Side-chain variants of a minibinder against a plant DC-UbP/UBTD2 domain

The binder covered a helical surface of the DC-UbP/UBTD2 N-terminal domain-containing protein from Magnoliopsida, where alanine, leucine, isoleucine and serine residues lay beside a charged patch. Nothing was measured in the laboratory: all structures and binding effects were predicted by computation.

Target sequence: MGCAGSSQAKADGSAKKIRKPKPWKHPQPITKSQLLQMREEFWDTSPHYGGRKEIWDALQAAAEAELSLAQAIVDSAGVIIQNADLTVCYDERGAKYELPKYVLSEPTNLIRET

Starting binder sequence: SEAEERDMRRVKRFLRRAFRMLRRGVPAERIERYILRNAGPSESGQIARKFLLKLARRLAAQQ

The two are predicted to dock like this:
Amino acid sequence: MGCAGSSQAKADGSAKKIRKPKPWKHPQPITKSQLLQMREEFWDTSPHYGGRKEIWDALQAAAEAELSLAQAIVDSAGVIIQNADLTVCYDERGAKYELPKYVLSEPTNLIRET
Amino acid sequence: SEAEERDMRRVKRFLRRAFRMLRRGVPAERIERYILRNAGPSESGQIARKFLLKLARRLAAQQ
């Protein structure tokens, strides 16, 4: 009997569908290697300033995954999505998590070297 | 594709079950064995495996 599940279908699968941030430019052109270093530094540092480590781990995994898997991770961890691009979300205790665009997508002015 | 959608449903069930084990306080060794046995060979499954193992080990270290 799945009628109750179907009446909650939009909420049952996820609270809000995740999308990538809109195209954006970094203040300076950067290489992929620099972007990856910035991302590593962000993920290493941000959990020390607040929030729960398990939520930070889930957000990092979601940021690095394609959208469908990212959605599954966020939903399974109990993350409350405020911005569909994951730049702002909360945990069930009300702690706020802010993600810069550079951990979520590449800027349009990324330097592409071989 | 239908194969990718089927795999994603499987990975979603895998993630939900792993999180349930974590919330119930199942011992970390048992959760890690479950993760290793059930992630499956797909790219999505392997990414989920890496994330869940990191999480399980981090939580075990806090005990």
């Amino acid at each position: 009997m799945g009628c109750a599940g179907s009446s909650q279908a939009k909420a049952d699968g996820s609270a809000k569908k995740i999308r990538k941030p809109k195209p954006w430019k970094h203040p300076q052109p950067i290489t992929k290697s620099q972007l990856l270093q910035m991302r590593e530094e962000f993920w290493d540092t941000s959990p020390h300033y607040g929030g729960r480590k398990e939520i930070w781990d889930a957000l990092q995994a979601a940021a690095e995954a394609e959208l469908s898997l990212a959605q599954a991770i966020v939903d399974s961890a109990g993350v409350i999505i405020q911005n569909a691009d994951l730049t702002v979300c909360y945990d069930e205790r009300g702690a706020k998590y802010e993600l810069p665009k550079y951990v979520l997508s590449e800027p349009t002015n990324l330097i592409r070297e071989t | 594709s239908e194969a990718e959608e089927r795999d994603m449903r499987r990975v979603k069930r895998f993630l939900r079950r792993a999180f349930r084990m974590l919330r119930r306080g199942v011992p970390a060794e048992r959760i890690e064995r479950y993760i290793l046995r059930n992630a499956g060979p797909s790219e999505s499954g392997q990414i989920a495996r890496k994330f869940l193992l990191k999480l399980a080990r981090r939580l075990a270290a806090q005990q």

The 63-residue binder met the target through helices 1 and 3. Each trial mutated the template, meaning the best binder up to that point, and was compared with it.

Trial 1. Ser44→Asn replaced a helix 3 residue that only grazed target Leu69. Computed binding went up, and the variant became the template. Asn44 packed against Leu69, probably helped by its longer reach, although binder Arg58 stopped packing against target Asp57.

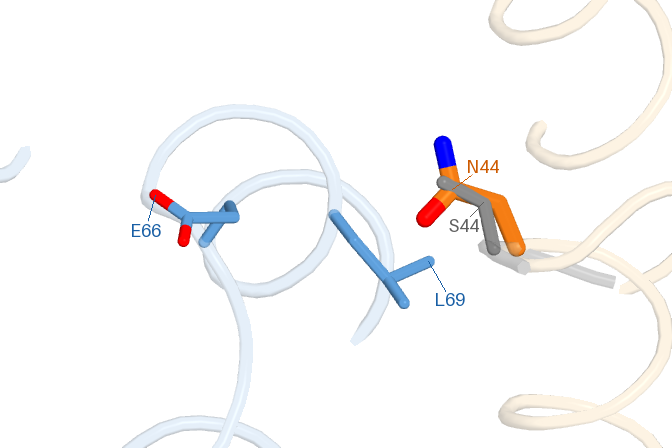
Ser44→Asn, with the old side chain in gray, the new one in orange, and target Glu66 and Leu69 in blue. The close-ups each come from a single predicted structure, whose polar contacts are dashed; the description keeps to bonds found in a majority of the models.

Trial 2. Arg23→Ile changed a helix 1 residue that hydrogen-bonded to the backbone of target Ser76. Computed binding went down sharply, and the template was kept. Ile23 made no lasting target contact, while binder Lys54 gained a hydrogen bond to target Gln60. The likely cost was the Ser76 bond, which a hydrocarbon side chain cannot donate.

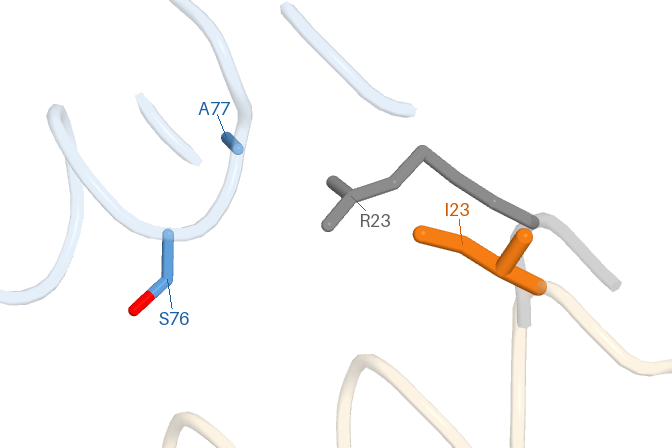
Arg23→Ile near target Ser76 and Ala77.

Trial 3. Lys12→Ile/Arg16→Val altered helix 1, where the lysine rested on target Ala72 and the arginine brushed Ser76. Computed binding went down, so neither mutation was retained. Ile12 touched target Ser68 and Ala72, and Val16 still brushed Ser76. Binder Met8, Val11 and Ile47 gained contacts with target Glu66, Leu69 and Ala65, respectively. The added packing did not explain the decline; removing two positive charges may have mattered.

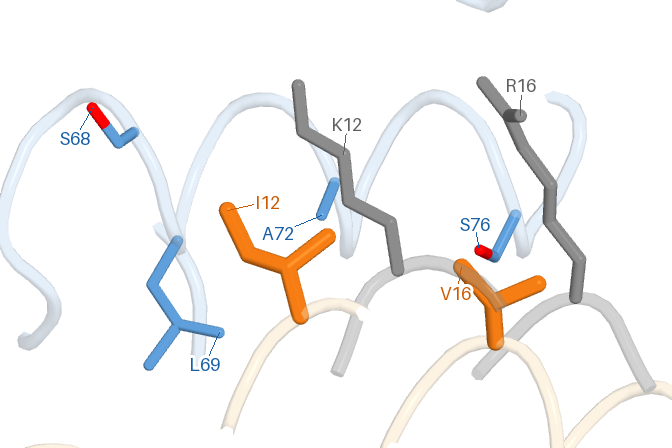
Lys12→Ile/Arg16→Val with target Ser68, Leu69, Ala72 and Ser76.

Trial 4. Lys12→Arg/Glu32→Arg changed the lysine on target Ala72 and a helix 2 glutamate with no stable target contact. Computed binding went up, and both mutations entered the template. Arg12 stayed on Ala72, Arg32 remained off the interface, and binder Lys54 gained packing against target Asp57. A more positive binder may have suited the site's acidic residues, but neither mutation was tested alone.

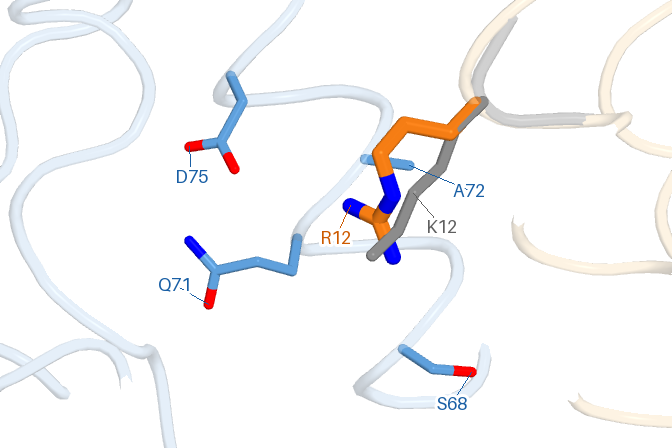
Lys12→Arg with target Ser68, Gln71, Ala72 and Asp75.

Trial 5. Leu15→Val/Leu55→His replaced a helix 1 leucine on target Ala72 and Ile73 and a helix 3 leucine on target Glu54 and Asp57. Computed binding went far down, and the pair was dropped. Val15 only skimmed target Leu69, Ala72, Ile73 and Ser76, His55 retained just Glu54, and binder Lys54 lost its salt bridge to Asp57. Looser packing at either position could have been responsible.

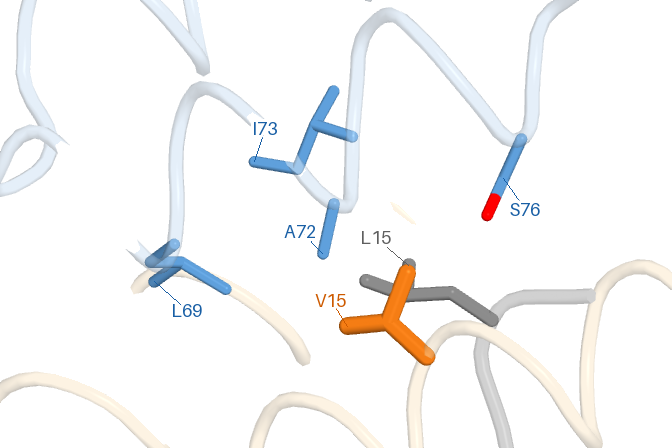
Leu15→Val with target Leu69, Ala72, Ile73 and Ser76.

Trial 6. Arg23→Leu substituted the arginine bonded to the backbone of target Ser76. The template stayed, as computed binding went down steeply. Like isoleucine, leucine found no steady partner, suggesting that the position needed arginine's reach and hydrogen bonding.

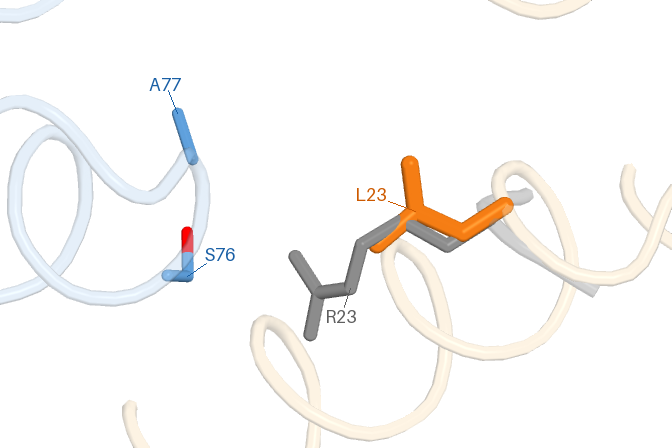
Arg23→Leu near target Ser76 and Ala77.

Trial 7. Phe51→Trp enlarged a helix 3 residue seated against target Asp57, Ala58, Ala61 and Ile73. Computed binding went down by a wide margin, leaving the template unchanged. Trp51 kept those contacts and hydrogen-bonded to the Asp57 backbone, but binder Lys54 lost its salt bridge to that residue. The larger ring may have crowded the site.

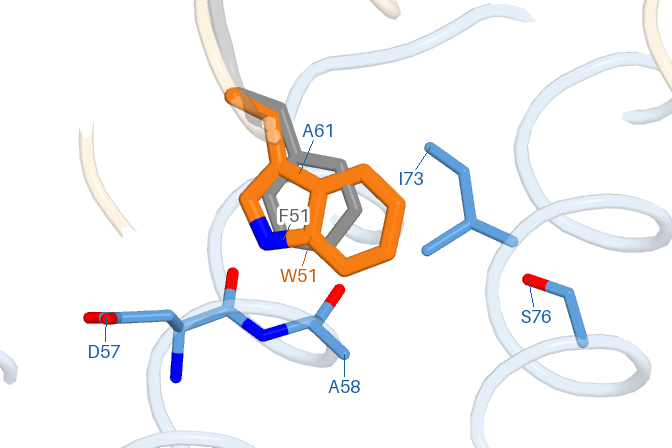
Phe51→Trp with target Asp57, Ala58, Ala61, Ile73 and Ser76.

Trial 8. Lys54→Glu/Leu55→Met changed neighbors in helix 3. The lysine packed against and formed a salt bridge with target Asp57 and hydrogen-bonded to Gln60; the leucine lay against target Glu54 and Asp57. Computed binding went down greatly, and neither mutation was kept. Met55 preserved the leucine's contacts, but the new glutamate had no stable partner, and binder Asn44 came off target Leu69. Repulsion between the glutamate and Asp57 was a plausible cause, though it was not isolated.

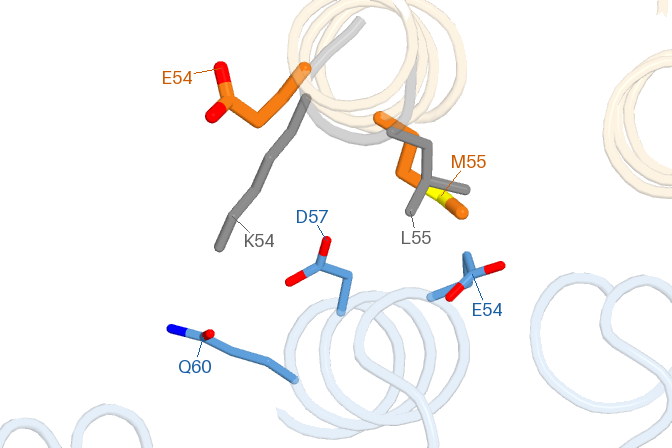
Lys54→Glu/Leu55→Met with target Glu54, Asp57 and Gln60.

Trial 9. Phe19→Leu/Phe51→Val exchanged two aromatic residues, one in helix 1 on target Ser76 and Ala77, the other on target Asp57, Ala58, Ala61 and Ile73. Computed binding went down sharply, and the template stood. The binder could not be placed reliably, so its contacts were unknown. Shrinking both side chains may have removed too much nonpolar surface.

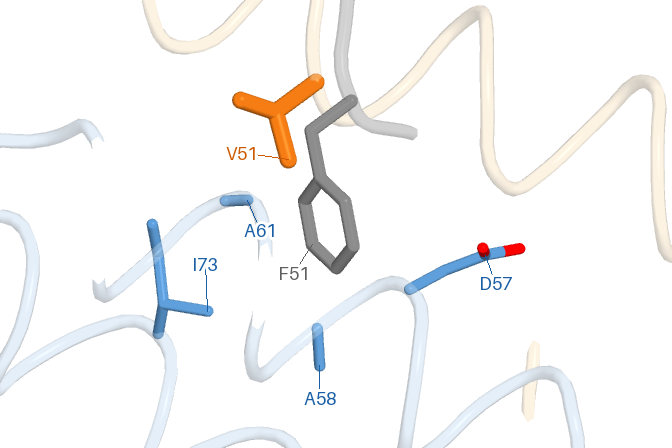
Phe51→Val with target Asp57, Ala58, Ala61 and Ile73.

Trial 10. Met8→Ala shortened a helix 1 residue lying across target Ser68 and Leu69. Computed binding went far down, and the mutation was discarded. No dependable bound arrangement emerged. Alanine's single methyl group was presumably too short to cover the surface that methionine reached.

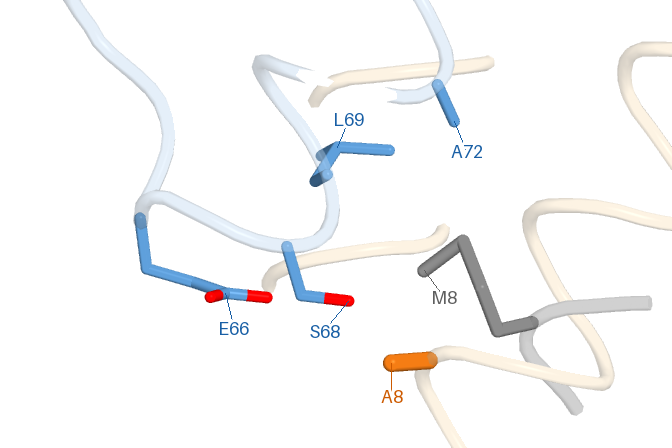
Met8→Ala with target Glu66, Ser68, Leu69 and Ala72.

Trial 11. Ile35→Val/Gly45→Ala altered residues in helices 2 and 3, neither in sustained contact with the target. Computed binding stayed about level, and the template was retained. Both new residues also remained off the interface, which probably explained the tolerance, although binder Met8 lost its packing against target Leu69.

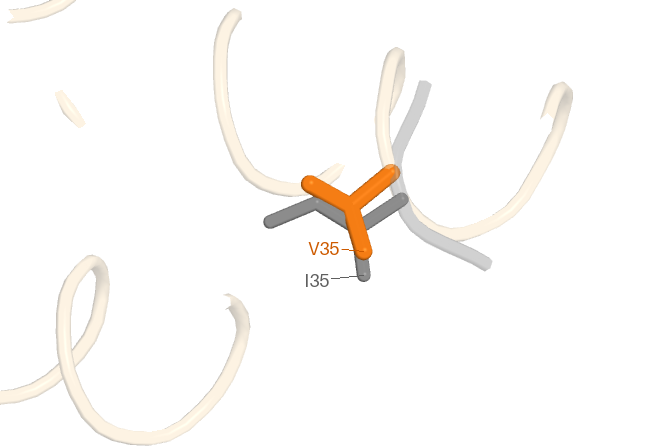
Ile35→Val, with no target residue close enough to be drawn.

Trial 12. Ile47→Lys introduced a charge at a helix 3 position touching target Leu69. Computed binding was essentially unchanged, and the mutation was not adopted. Lys47 still leaned on Leu69, probably through the hydrocarbon part of its side chain.

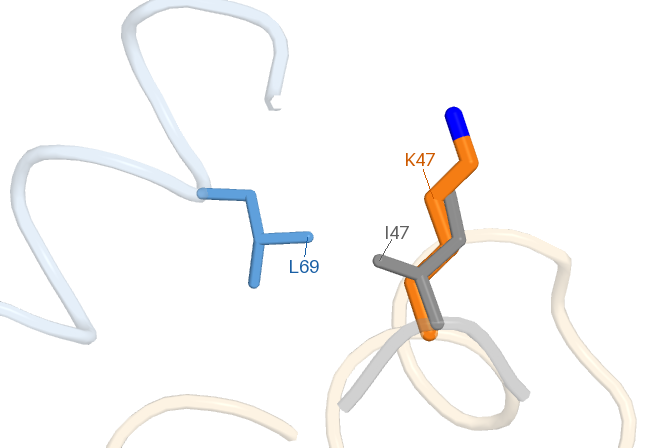
Ile47→Lys beside target Leu69.

Trial 13. Ile47→Leu swapped the same residue on target Leu69 for its isomer. With computed binding about the same, the template kept isoleucine. Leu47 maintained the contact, while binder Asn44 and Lys54 stopped packing against target Leu69 and Asp57, respectively. Position 47 appeared to accept several shapes able to reach Leu69.

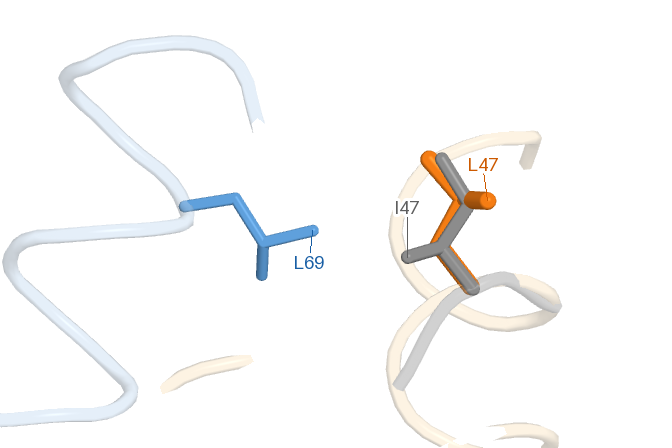
Ile47→Leu beside target Leu69.

Trial 14. Phe51→Leu replaced the ring seated against target Asp57, Ala58, Ala61 and Ile73. Computed binding went up, making this variant the template. Leu51 touched the same residues, so the contacts alone did not explain the gain. Leucine may have fitted this alanine-lined surface more comfortably than phenylalanine or tryptophan while reaching further than valine.

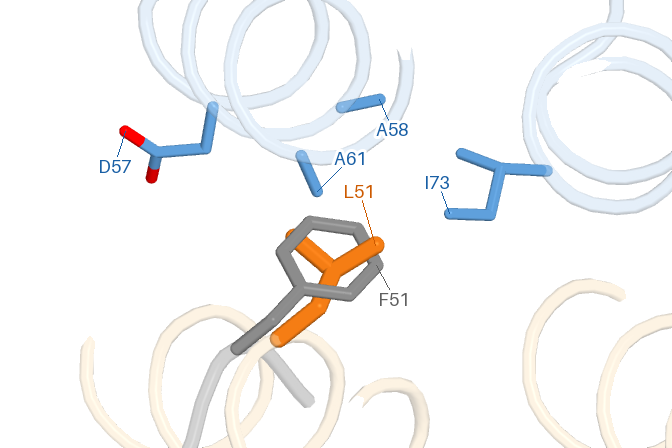
Phe51→Leu with target Asp57, Ala58, Ala61 and Ile73.

Trial 15. Asn44→Arg lengthened a helix 3 residue resting on target Leu69. Computed binding held roughly steady, and asparagine stayed in the template. Arg44 kept that contact and added a salt bridge to target Glu66, whose benefit may have been offset by the cost of desolvating and ordering a flexible side chain.

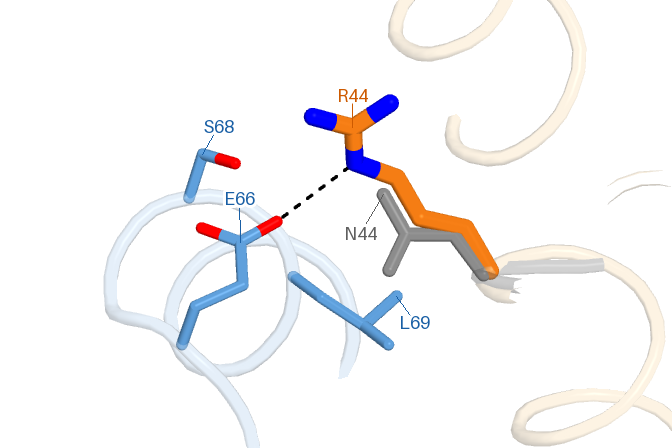
Asn44→Arg with target Glu66, Ser68 and Leu69.

Trial 16. Arg16→Glu reversed the charge of a helix 1 residue that, in this template, made a backbone hydrogen bond with target Ser76. Computed binding scarcely moved, and the template was kept. Glu16 only grazed Ser76, suggesting that neither that bond nor the positive charge here contributed much.

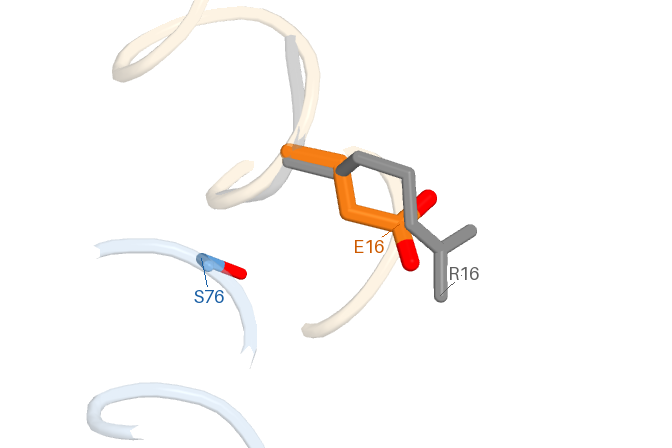
Arg16→Glu beside target Ser76.

The best design came from trial 14 and carried Lys12→Arg/Glu32→Arg/Ser44→Asn/Phe51→Leu. Its computed binding was far above that of the start, and its interface was predicted with confidence.

Final binder sequence: SEAEERDMRRVRRFLRRAFRMLRRGVPAERIRRYILRNAGPSENGQIARKLLLKLARRLAAQQ

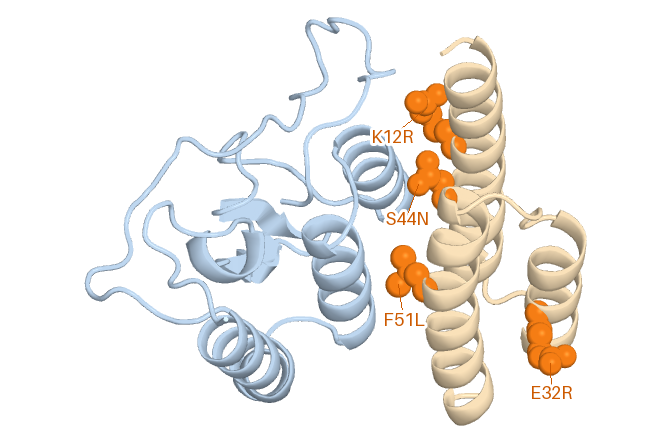
The whole final complex, with the target in pale blue, the binder in pale orange, and side chains that differ from the start as orange spheres.

Overall, the predictions favored a nonpolar core with polar contacts at its edges. On binder helix 1, Met8 covered target Ser68 and Leu69, Leu15 covered Ala72 and Ile73, and Phe19 covered Ser76 and Ala77, while Arg23 hydrogen-bonded to the Ser76 backbone. On helix 3, medium-sized leucine was preferred at position 51, and asparagine or arginine served at 44. Binder Lys54 and Arg58 formed salt bridges with target Asp57, Leu55 packed alongside, and Gln62 hydrogen-bonded to target Glu54. Arginines at binder positions 12 and 32 were favored as a pair, while positions 16 and 47 tolerated the single substitutions tried.

The predictions argued against aliphatic replacements at binder position 23, alanine at 8 and tryptophan at 51. Less directly, because the mutations came in pairs, they also disfavored making 12 and 16 both nonpolar, Val15 with His55, Leu19 with Val51, and an acidic residue at 54 with Met55. Added contacts alone did not reliably raise computed binding.